Engineer: The surface this nanobody covers is a patch of helices and loops on a bacterial AAA+ ATPase domain-containing protein.

Target: MTKILKKYTIIPPELYVKRSADNQLQNIIDEMERPGYVLVARQMGKTNLLFNAKRELENDNRLFVYVDLSNTFEKERECYQNIVDLIIEPNENILRESIPEIISLRQLKLSPHQEYLKSLRIILNELQGDLIIILDEIDALRNCNYSDHIFAQIRSTYFARTNFPVLKKITYVLSGVIEPSDLIKDRNKSPFNIGEKIYLDDLLMRSI

Starting nanobody: EVQLVESGGGLVQAGGSLRLSCVASGIDIEDDYLAWYRQPPGNERDWVATIFSDYTDYADSVKGRFTVSRDNAKNTLYLQMNSLEPEDTATYYCWDDFRYIWGQGTLVTVSS

Folding the sequences together gives this model.
Amino acid sequence: MTKILKKYTIIPPELYVKRSADNQLQNIIDEMERPGYVLVARQMGKTNLLFNAKRELENDNRLFVYVDLSNTFEKERECYQNIVDLIIEPNENILRESIPEIISLRQLKLSPHQEYLKSLRIILNELQGDLIIILDEIDALRNCNYSDHIFAQIRSTYFARTNFPVLKKITYVLSGVIEPSDLIKDRNKSPFNIGEKIYLDDLLMRSI
Amino acid sequence: EVQLVESGGGLVQAGGSLRLSCVASGIDIEDDYLAWYRQPPGNERDWVATIFSDYTDYADSVKGRFTVSRDNAKNTLYLQMNSLEPEDTATYYCWDDFRYIWGQGTLVTVSS
Repeated sequence: MTKILKKYTIIPPELYVKRSADNQLQNIIDEMERPGYVLVARQMGKTNLLFNAKRELENDNRLFVYVDLSNTFEKERECYQNIVDLIIEPNENILRESIPEIISLRQLKLSPHQEYLKSLRIILNELQGDLIIILDEIDALRNCNYSDHIFAQIRSTYFARTNFPVLKKITYVLSGVIEPSDLIKDRNKSPFNIGEKIYLDDLLMRSI
Repeated sequence: EVQLVESGGGLVQAGGSLRLSCVASGIDIEDDYLAWYRQPPGNERDWVATIFSDYTDYADSVKGRFTVSRDNAKNTLYLQMNSLEPEDTATYYCWDDFRYIWGQGTLVTVSS
């Protein structure tokens, strides 16, 4: 089993075996009501879970964006701008009108948090369907003095739906190898309090 | 029914200090993402400081001079402004990001 799994970095769709984690993740994405958390102590096929979700669930009405947080930034604003850029740059053809608005927005003296939320609203108003942001390697944020703000911003997106219904079109999938309590000082403001932990079974592959 | 009310503004000499207060009613601010903004005369509202839980952040122009804090028992957000400069002259607003509401503002005038 272990030797067979090492043959593939990402298991091909025809050989992939769905686990309960795949069904949990699909439900979270179908509902768009709360974030999902994939937390493992060791390599347990987390990458395969995330990439299989993208290839199975992405369609004309559902855009997936993968953000690797292992490359940290000195400033909170740069981290947010990187996330926004990773949404826009691969999708310029369908987000063409958002680009000049976001450039203009970045010239204002807004907080990093406000700039990010307004950027998301601009994108979501133009985007035809739903947006799923996968934030991977979230453990890297513990080395940043702004990490609690990033997690608070994720949580606030769900509260802001009351005033901005367009934010119902976005959800987050957070992925890392350490428990939420090791990342966030204020547990009451944590997105992990409003989300669903995804339980990861052993990675399997279909026999040929 | 939800209100944010700022107070503590006034005229102060350069180098002086003021403490602004923002009293919230109809909500519990402990759970909210709160900020101070300021609007210099004839200009747009500029971000000053943010507080969420124990974490704070500041605009570069005020870092080291201004301190944001809150008292959850009094449901009040504070801005301690030290080493004031004429460029700090503005109407100061408190902002609740979860509720998307502004206070009415309090004017701070810093004279040379």

Numbering runs sequentially along each chain, without an antibody scheme. How does the binder sit?

Analyst: Its CDRs lie around the target's H113, H149 and K189, while framework W47 rests against the target's K109 to P112. All structures here are computed, so every effect on binding is a prediction, not a measurement.

Engineer: Take the binder changes D31Y/F52V/Y55N. On the target, D31 forms a salt bridge with K189, F52 touches A152 and K189, and Y55 lies against N145, Y146 and H149.

Analyst: They are predicted to be harmless but no help, so the starting design stays. Y31 packs along the target's K189 to P191, V52 meets D148, H149 and A152, and N55 hydrogen bonds to N145, D148 and H149. These contacts may offset the lost salt bridge.

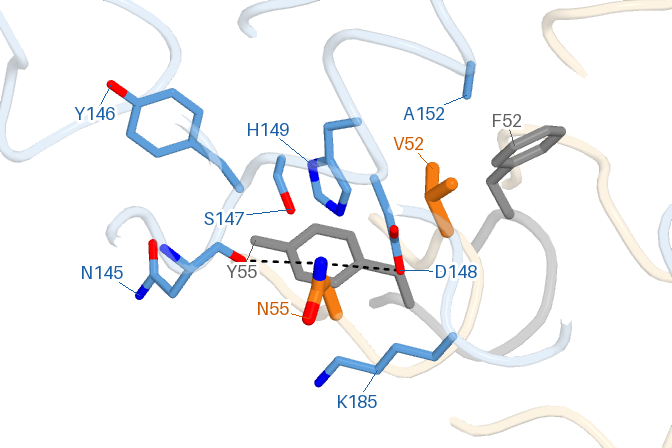
Y55N and F52V near the target's N145, D148, H149 and A152, with old side chains gray, new ones orange and target residues blue. Throughout, dashed lines are the polar contacts of just the one model drawn; the text counts only contacts that most of the models share.

Engineer: What about Y33K/Y55E/D57S? Y33 in CDR1 rests on the target's H113 and H149, Y55 also meets H149, and D57 in CDR2 sits near the like-charged E76.

Analyst: The calculation strongly disfavors it and finds no reliable placement. Replacing both rings near the histidines with charges may cost more than relieving the repulsion gains.

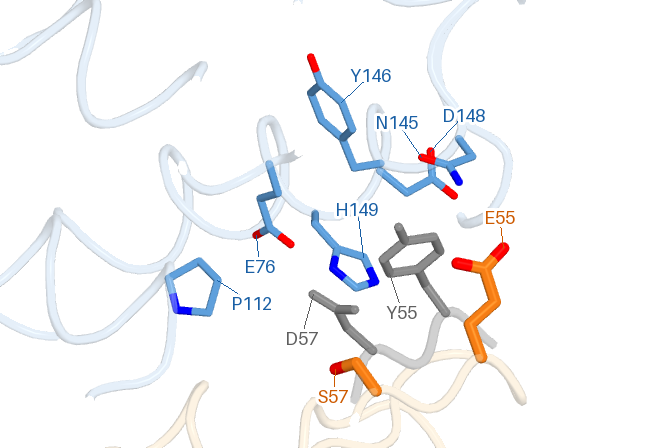
Y55E and D57S beside the target's E76, N145, Y146 and H149.

Engineer: And Y55G/Y100F? Y55 covers the target's N145, Y146 and H149, and Y100 in CDR3 touches N163 and F164.

Analyst: That is a far poorer predicted binder, with no trustworthy orientation. Glycine removes a whole side chain and phenylalanine only a hydroxyl, so position 55 is the likelier cause.

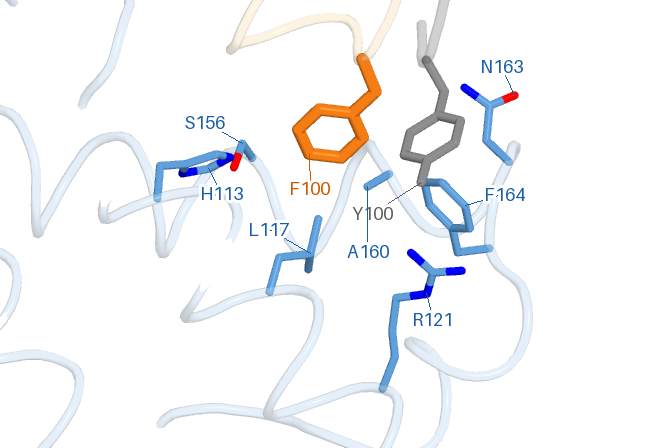
Y100F near the target's L117, N163 and F164.

Engineer: F52Y/Y55S/Y100Q changes those same tyrosines, plus the CDR2 phenylalanine against the target's A152 and K189.

Analyst: It comes out ahead in the prediction and becomes the best design so far. Y52 adds contact with the target's D148 and H149, S55 hydrogen bonds to H149 and the N145 backbone, and Q100 keeps touching F164. A small hydroxyl plausibly suits that polar spot, though the changes share the credit.

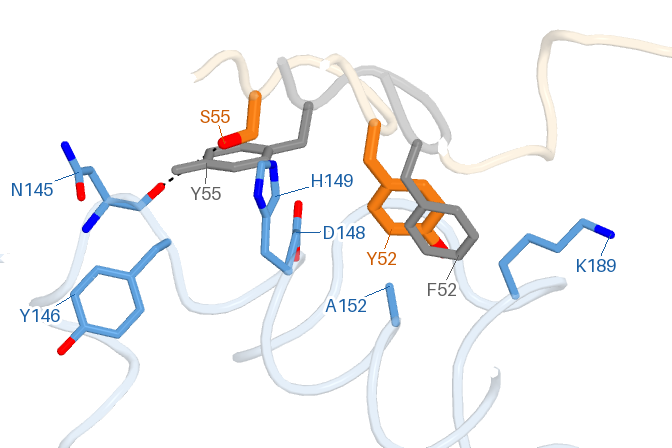
F52Y and Y55S among the target's N145, D148, H149, A152 and K189.

Engineer: From there, consider Y52F/D54F. Y52 spans the target's D148, H149, A152 and K189, while D54 only grazes K185.

Analyst: The prediction is about level, so neither is kept. F52 holds those contacts except K189, and F54 reaches the target's D186. The hydroxyl at 52 looks dispensable.

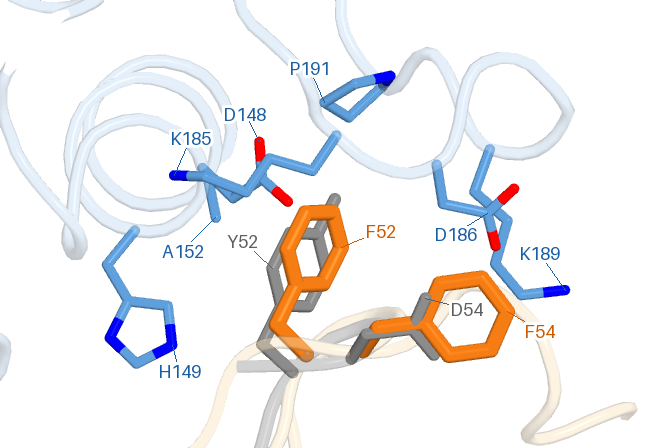
Y52F and D54F near the target's H149, A152, K185 and D186.

Engineer: How about D31G/S55G? D31 now touches the target's K189 near the like-charged D186, and S55 bonds to N145 and H149.

Analyst: It falls far behind in the prediction. G31 makes a backbone hydrogen bond to K189, but G55 has no lasting contact, and Y52 leaves the target's D148 and A152. Losing serine's bonds and adding flexibility may unsettle CDR2.

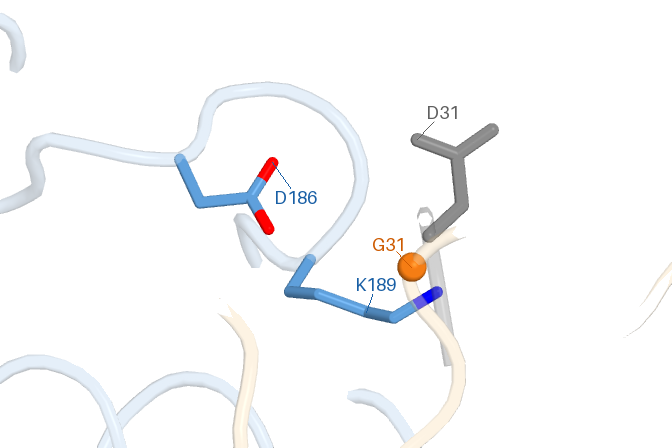
D31G beside the target's D186 and K189.

Engineer: D31N/Y33E alters CDR1, where D31 meets the target's K189 and Y33 covers H113, H149 and A152.

Analyst: It is predicted to be very harmful, and no convincing complex emerges. As with lysine earlier, a charge at 33 may be a poor substitute for a ring against the histidines, though neither appears alone.

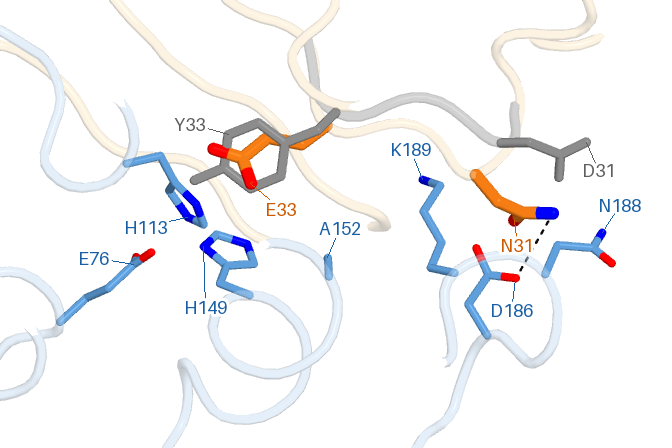
Y33E and D31N near the target's E76, H113, H149 and K189.

Engineer: Next is Y33M/D97E. Y33 has those same contacts, and D97 in CDR3 hydrogen bonds to the target's H113 and S156.

Analyst: This is a better predicted binder, and both changes carry forward into the best design so far. M33 packs on the target's H113 and H149, while E97 bonds to S111 and still touches H113. F98 also gains H113, and Q100 bonds to Q114. Flexible, nonpolar methionine and a longer acid may fit around H113 better.

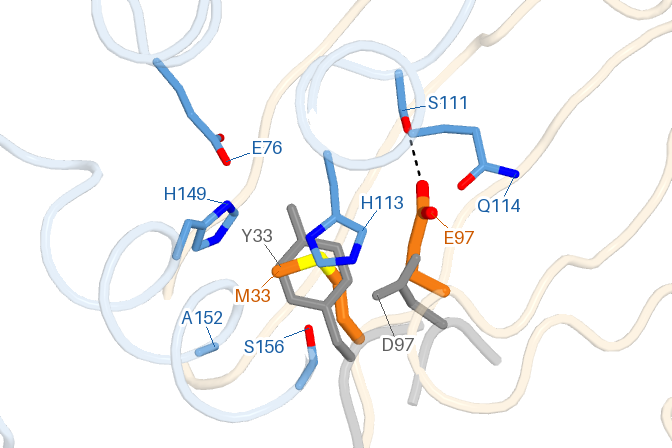
Y33M and D97E around the target's S111, H113 and H149.

Engineer: What does E97Y/F98S do? E97 holds the target's S111 and H113, and F98 lies on H113, A152 and S156.

Analyst: The calculation disfavors it heavily. Y97 finds the target's H113, Q114, L117 and Q153, but S98 has no stable partner and Q100 loses its bond to Q114. The new ring apparently cannot replace both the S111 bond and F98's packing.

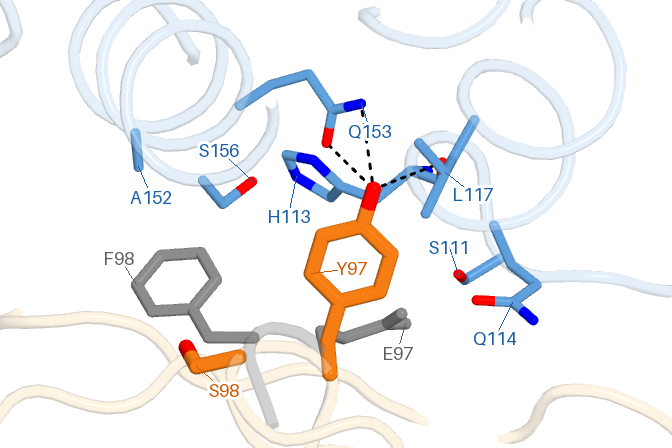
E97Y and F98S near the target's S111, H113, L117 and Q153.

Engineer: And E97D/R99G? E97 bonds to the target's S111, whereas R99 only brushes N163.

Analyst: It comes out behind in the prediction. D97 bonds to the target's H113 and Q114 instead, G99 makes no consistent contact, and F98 leaves H113. The D31 salt bridge and S55's bond to H149 also go. Aspartate may be too short for S111, or glycine may loosen the loop.

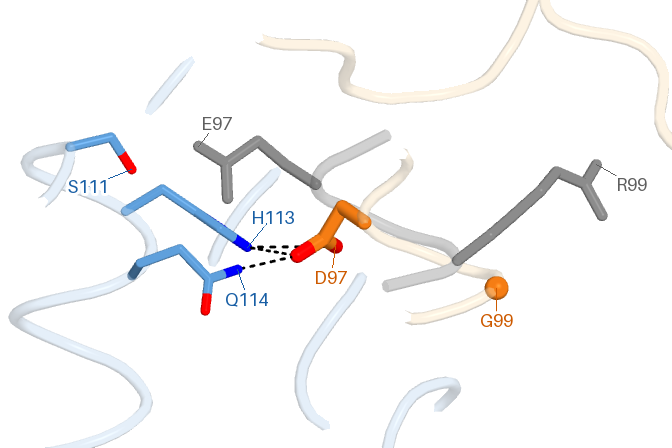
E97D and R99G with the target's S111, H113 and Q114.

Engineer: E97R/Q100H replaces the glutamate at the target's S111 and the glutamine at Q114 and F164.

Analyst: That is a much poorer predicted binder, with no dependable position on the target. Charge reversal is a reasonable suspect, since arginine cannot accept hydrogen bonds as glutamate does.

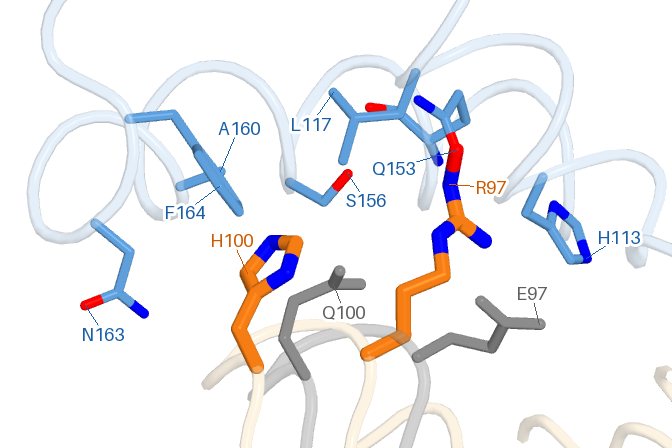
E97R and Q100H near the target's H113, L117 and F164.

Engineer: What about D31K/Y52L? D31 pairs with the target's K189, and Y52 stretches from D148 to K189.

Analyst: The prediction hardly moves, and the best design so far stays. K31 bonds to K189 through its backbone, L52 packs on the target's H149 and K189, and S53 gains a bond to D186. The salt bridge seems replaceable.

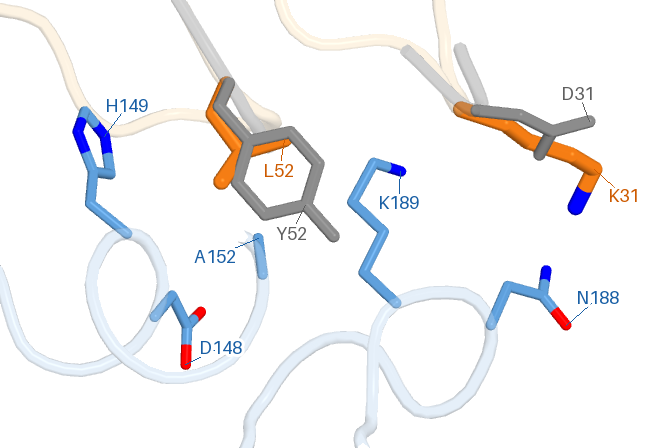
Y52L and D31K near the target's H149, A152 and K189.

Engineer: Consider Y52R/S55T/R99N. On the target, Y52 touches D148, H149, A152 and K189, S55 bonds to N145 and H149, and R99 skims N163.

Analyst: It is predicted to be harmful. R52 gains a salt bridge with the target's D186 but leaves D148 and A152. T55 keeps H149 without the N145 bond, N99 remains marginal, and Q100 loses its Q114 bond. Those losses may outweigh an exposed charge pair.

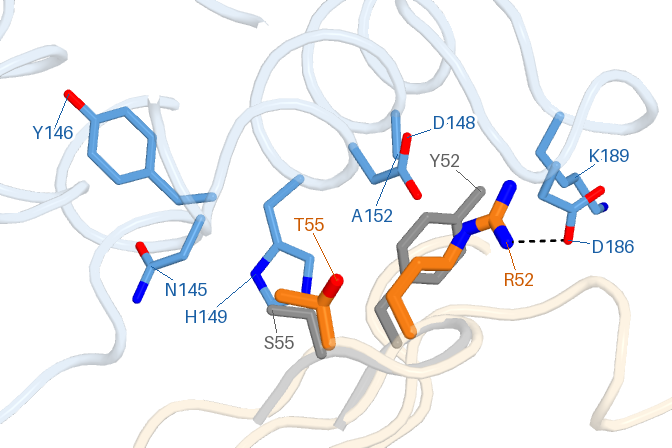
Y52R and S55T near the target's N145, H149 and D186.

Engineer: And Y52F/R99K, at the ring beside the target's A152 and the arginine just reaching N163?

Analyst: The calculation is indifferent, so neither carries forward. F52 keeps tyrosine's packing, again suggesting the hydroxyl adds little. K99 has no steady partner, and Q100 loses its bond to the target's Q114 without evident cost.

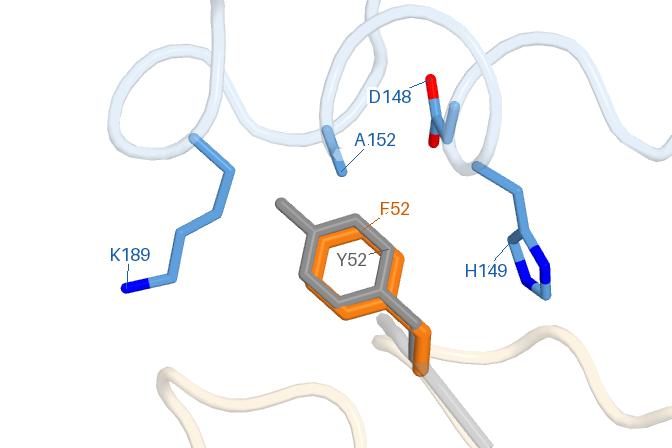
Y52F against the target's D148, H149, A152 and K189.

Engineer: How does D28T/M33F/S53G fare? M33 rests on the target's H113 and H149, while D28 and S53 have no regular contact.

Analyst: The calculation disfavors it. F33 trades H149 for the target's A152, T28 stays free, and G53 grazes K189. The binder's D31 and D60 lose salt bridges to K189 and K75, respectively. A rigid ring or a looser CDR2 may shift the fit.

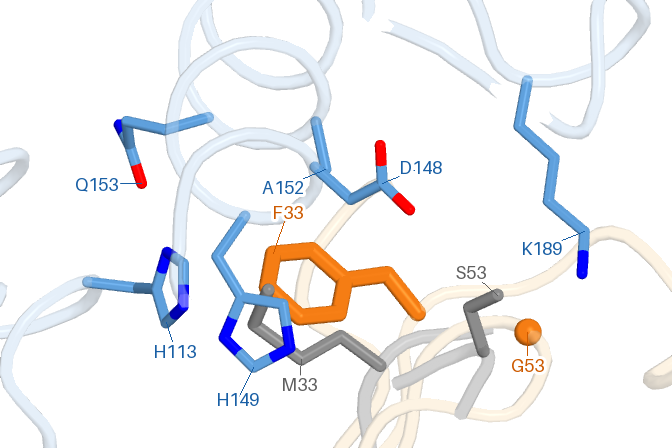
M33F and S53G near the target's H113, H149, A152 and K189.

Engineer: Take E30Q/S55Y/R99Y. E30's backbone bonds to the target's K189, S55 bonds to N145 and H149, and R99 is at the edge of N163.

Analyst: This is a poorer predicted binder. Q30 loses its contact, Y99 stays peripheral, and Y55 packs on the target's N145, Y146 and H149 without serine's hydrogen bonds. That fits a preference for a small polar residue at 55, without isolating it.

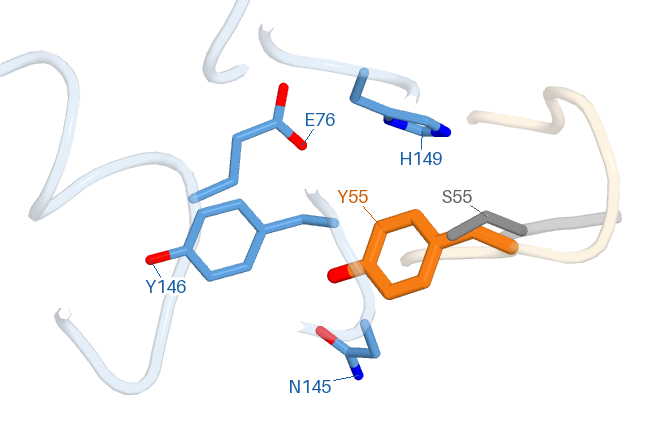
S55Y beside the target's N145, Y146 and H149.

Engineer: What of M33Y/Y52F/Q100H? M33 meets the target's H113 and H149, Y52 spans D148 to K189, and Q100 holds Q114 and F164.

Analyst: It comes out behind in the prediction. Y33 adds the target's A152, F52 drops K189, H100 keeps only F164, and F98 leaves H113. Since Y52F is tolerated in other variants, position 33 or 100 is more likely responsible.

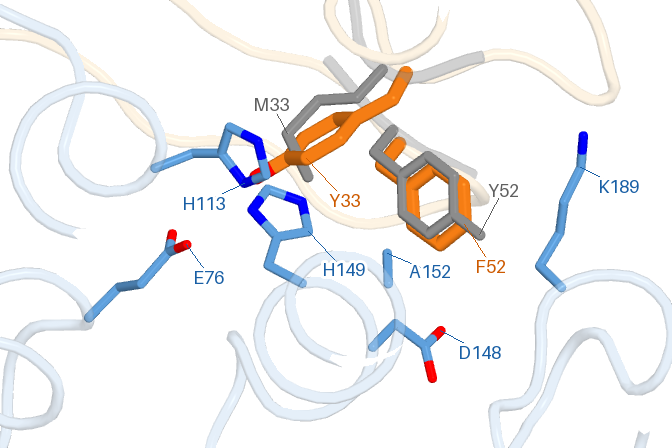
Y52F and M33Y near the target's H113, H149 and A152.

Engineer: And D32R/E97L? D32 hardly reaches the target's K189, and E97 engages S111 and H113.

Analyst: It is predicted to be severely harmful. R32 finds no stable partner, L97 moves to the target's L117, Q153 and S156, and F98 shifts from H113 to R155 and F159. Leucine's side chain cannot hydrogen bond to S111, which may let CDR3 slide.

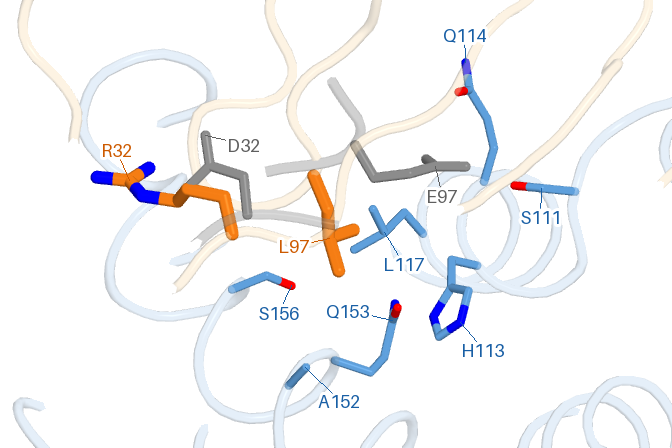
E97L and D32R with the target's S111, H113, L117 and Q153.

Engineer: Which design is best overall?

Analyst: The one carrying Y33M/F52Y/Y55S/D97E/Y100Q. It is a far better predicted binder than the start, although its modeled interface is only moderately certain.

Final nanobody: EVQLVESGGGLVQAGGSLRLSCVASGIDIEDDMLAWYRQPPGNERDWVATIYSDSTDYADSVKGRFTVSRDNAKNTLYLQMNSLEPEDTATYYCWDEFRQIWGQGTLVTVSS

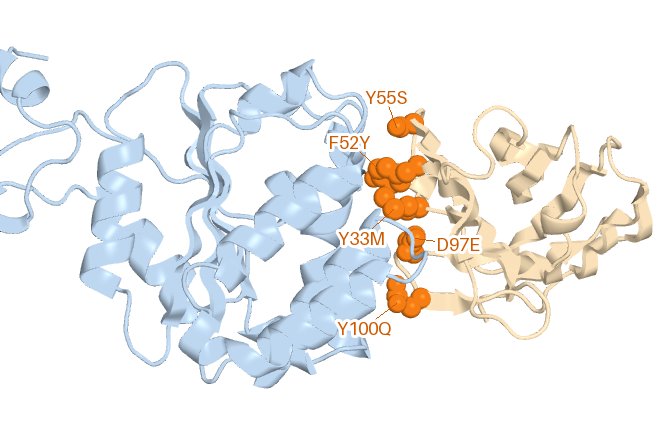
The final complex, with the target pale blue, the binder pale orange and side chains differing from the start as orange spheres.

Engineer: So what does this target want from a binder?

Analyst: The predictions favor covering its H113 and H149 with methionine at binder position 33, flanked by phenylalanine at 98 and an aromatic or other hydrophobic side chain at 52. They favor serine at 55 for hydrogen bonds to the target's N145 and H149, glutamate at 97 reaching S111, and glutamine at 100 beside Q114 and F164. Framework Y37, D46 and W47 cover the target's K109 to P112, but are never varied. Position 31 tolerates quite different residues.

Variants with a charge at 33, glycine at 55, a non-acidic residue at 97 or serine at 98 fall far behind in the prediction, so those choices are best avoided. Because changes always come in groups, each preference remains an inference.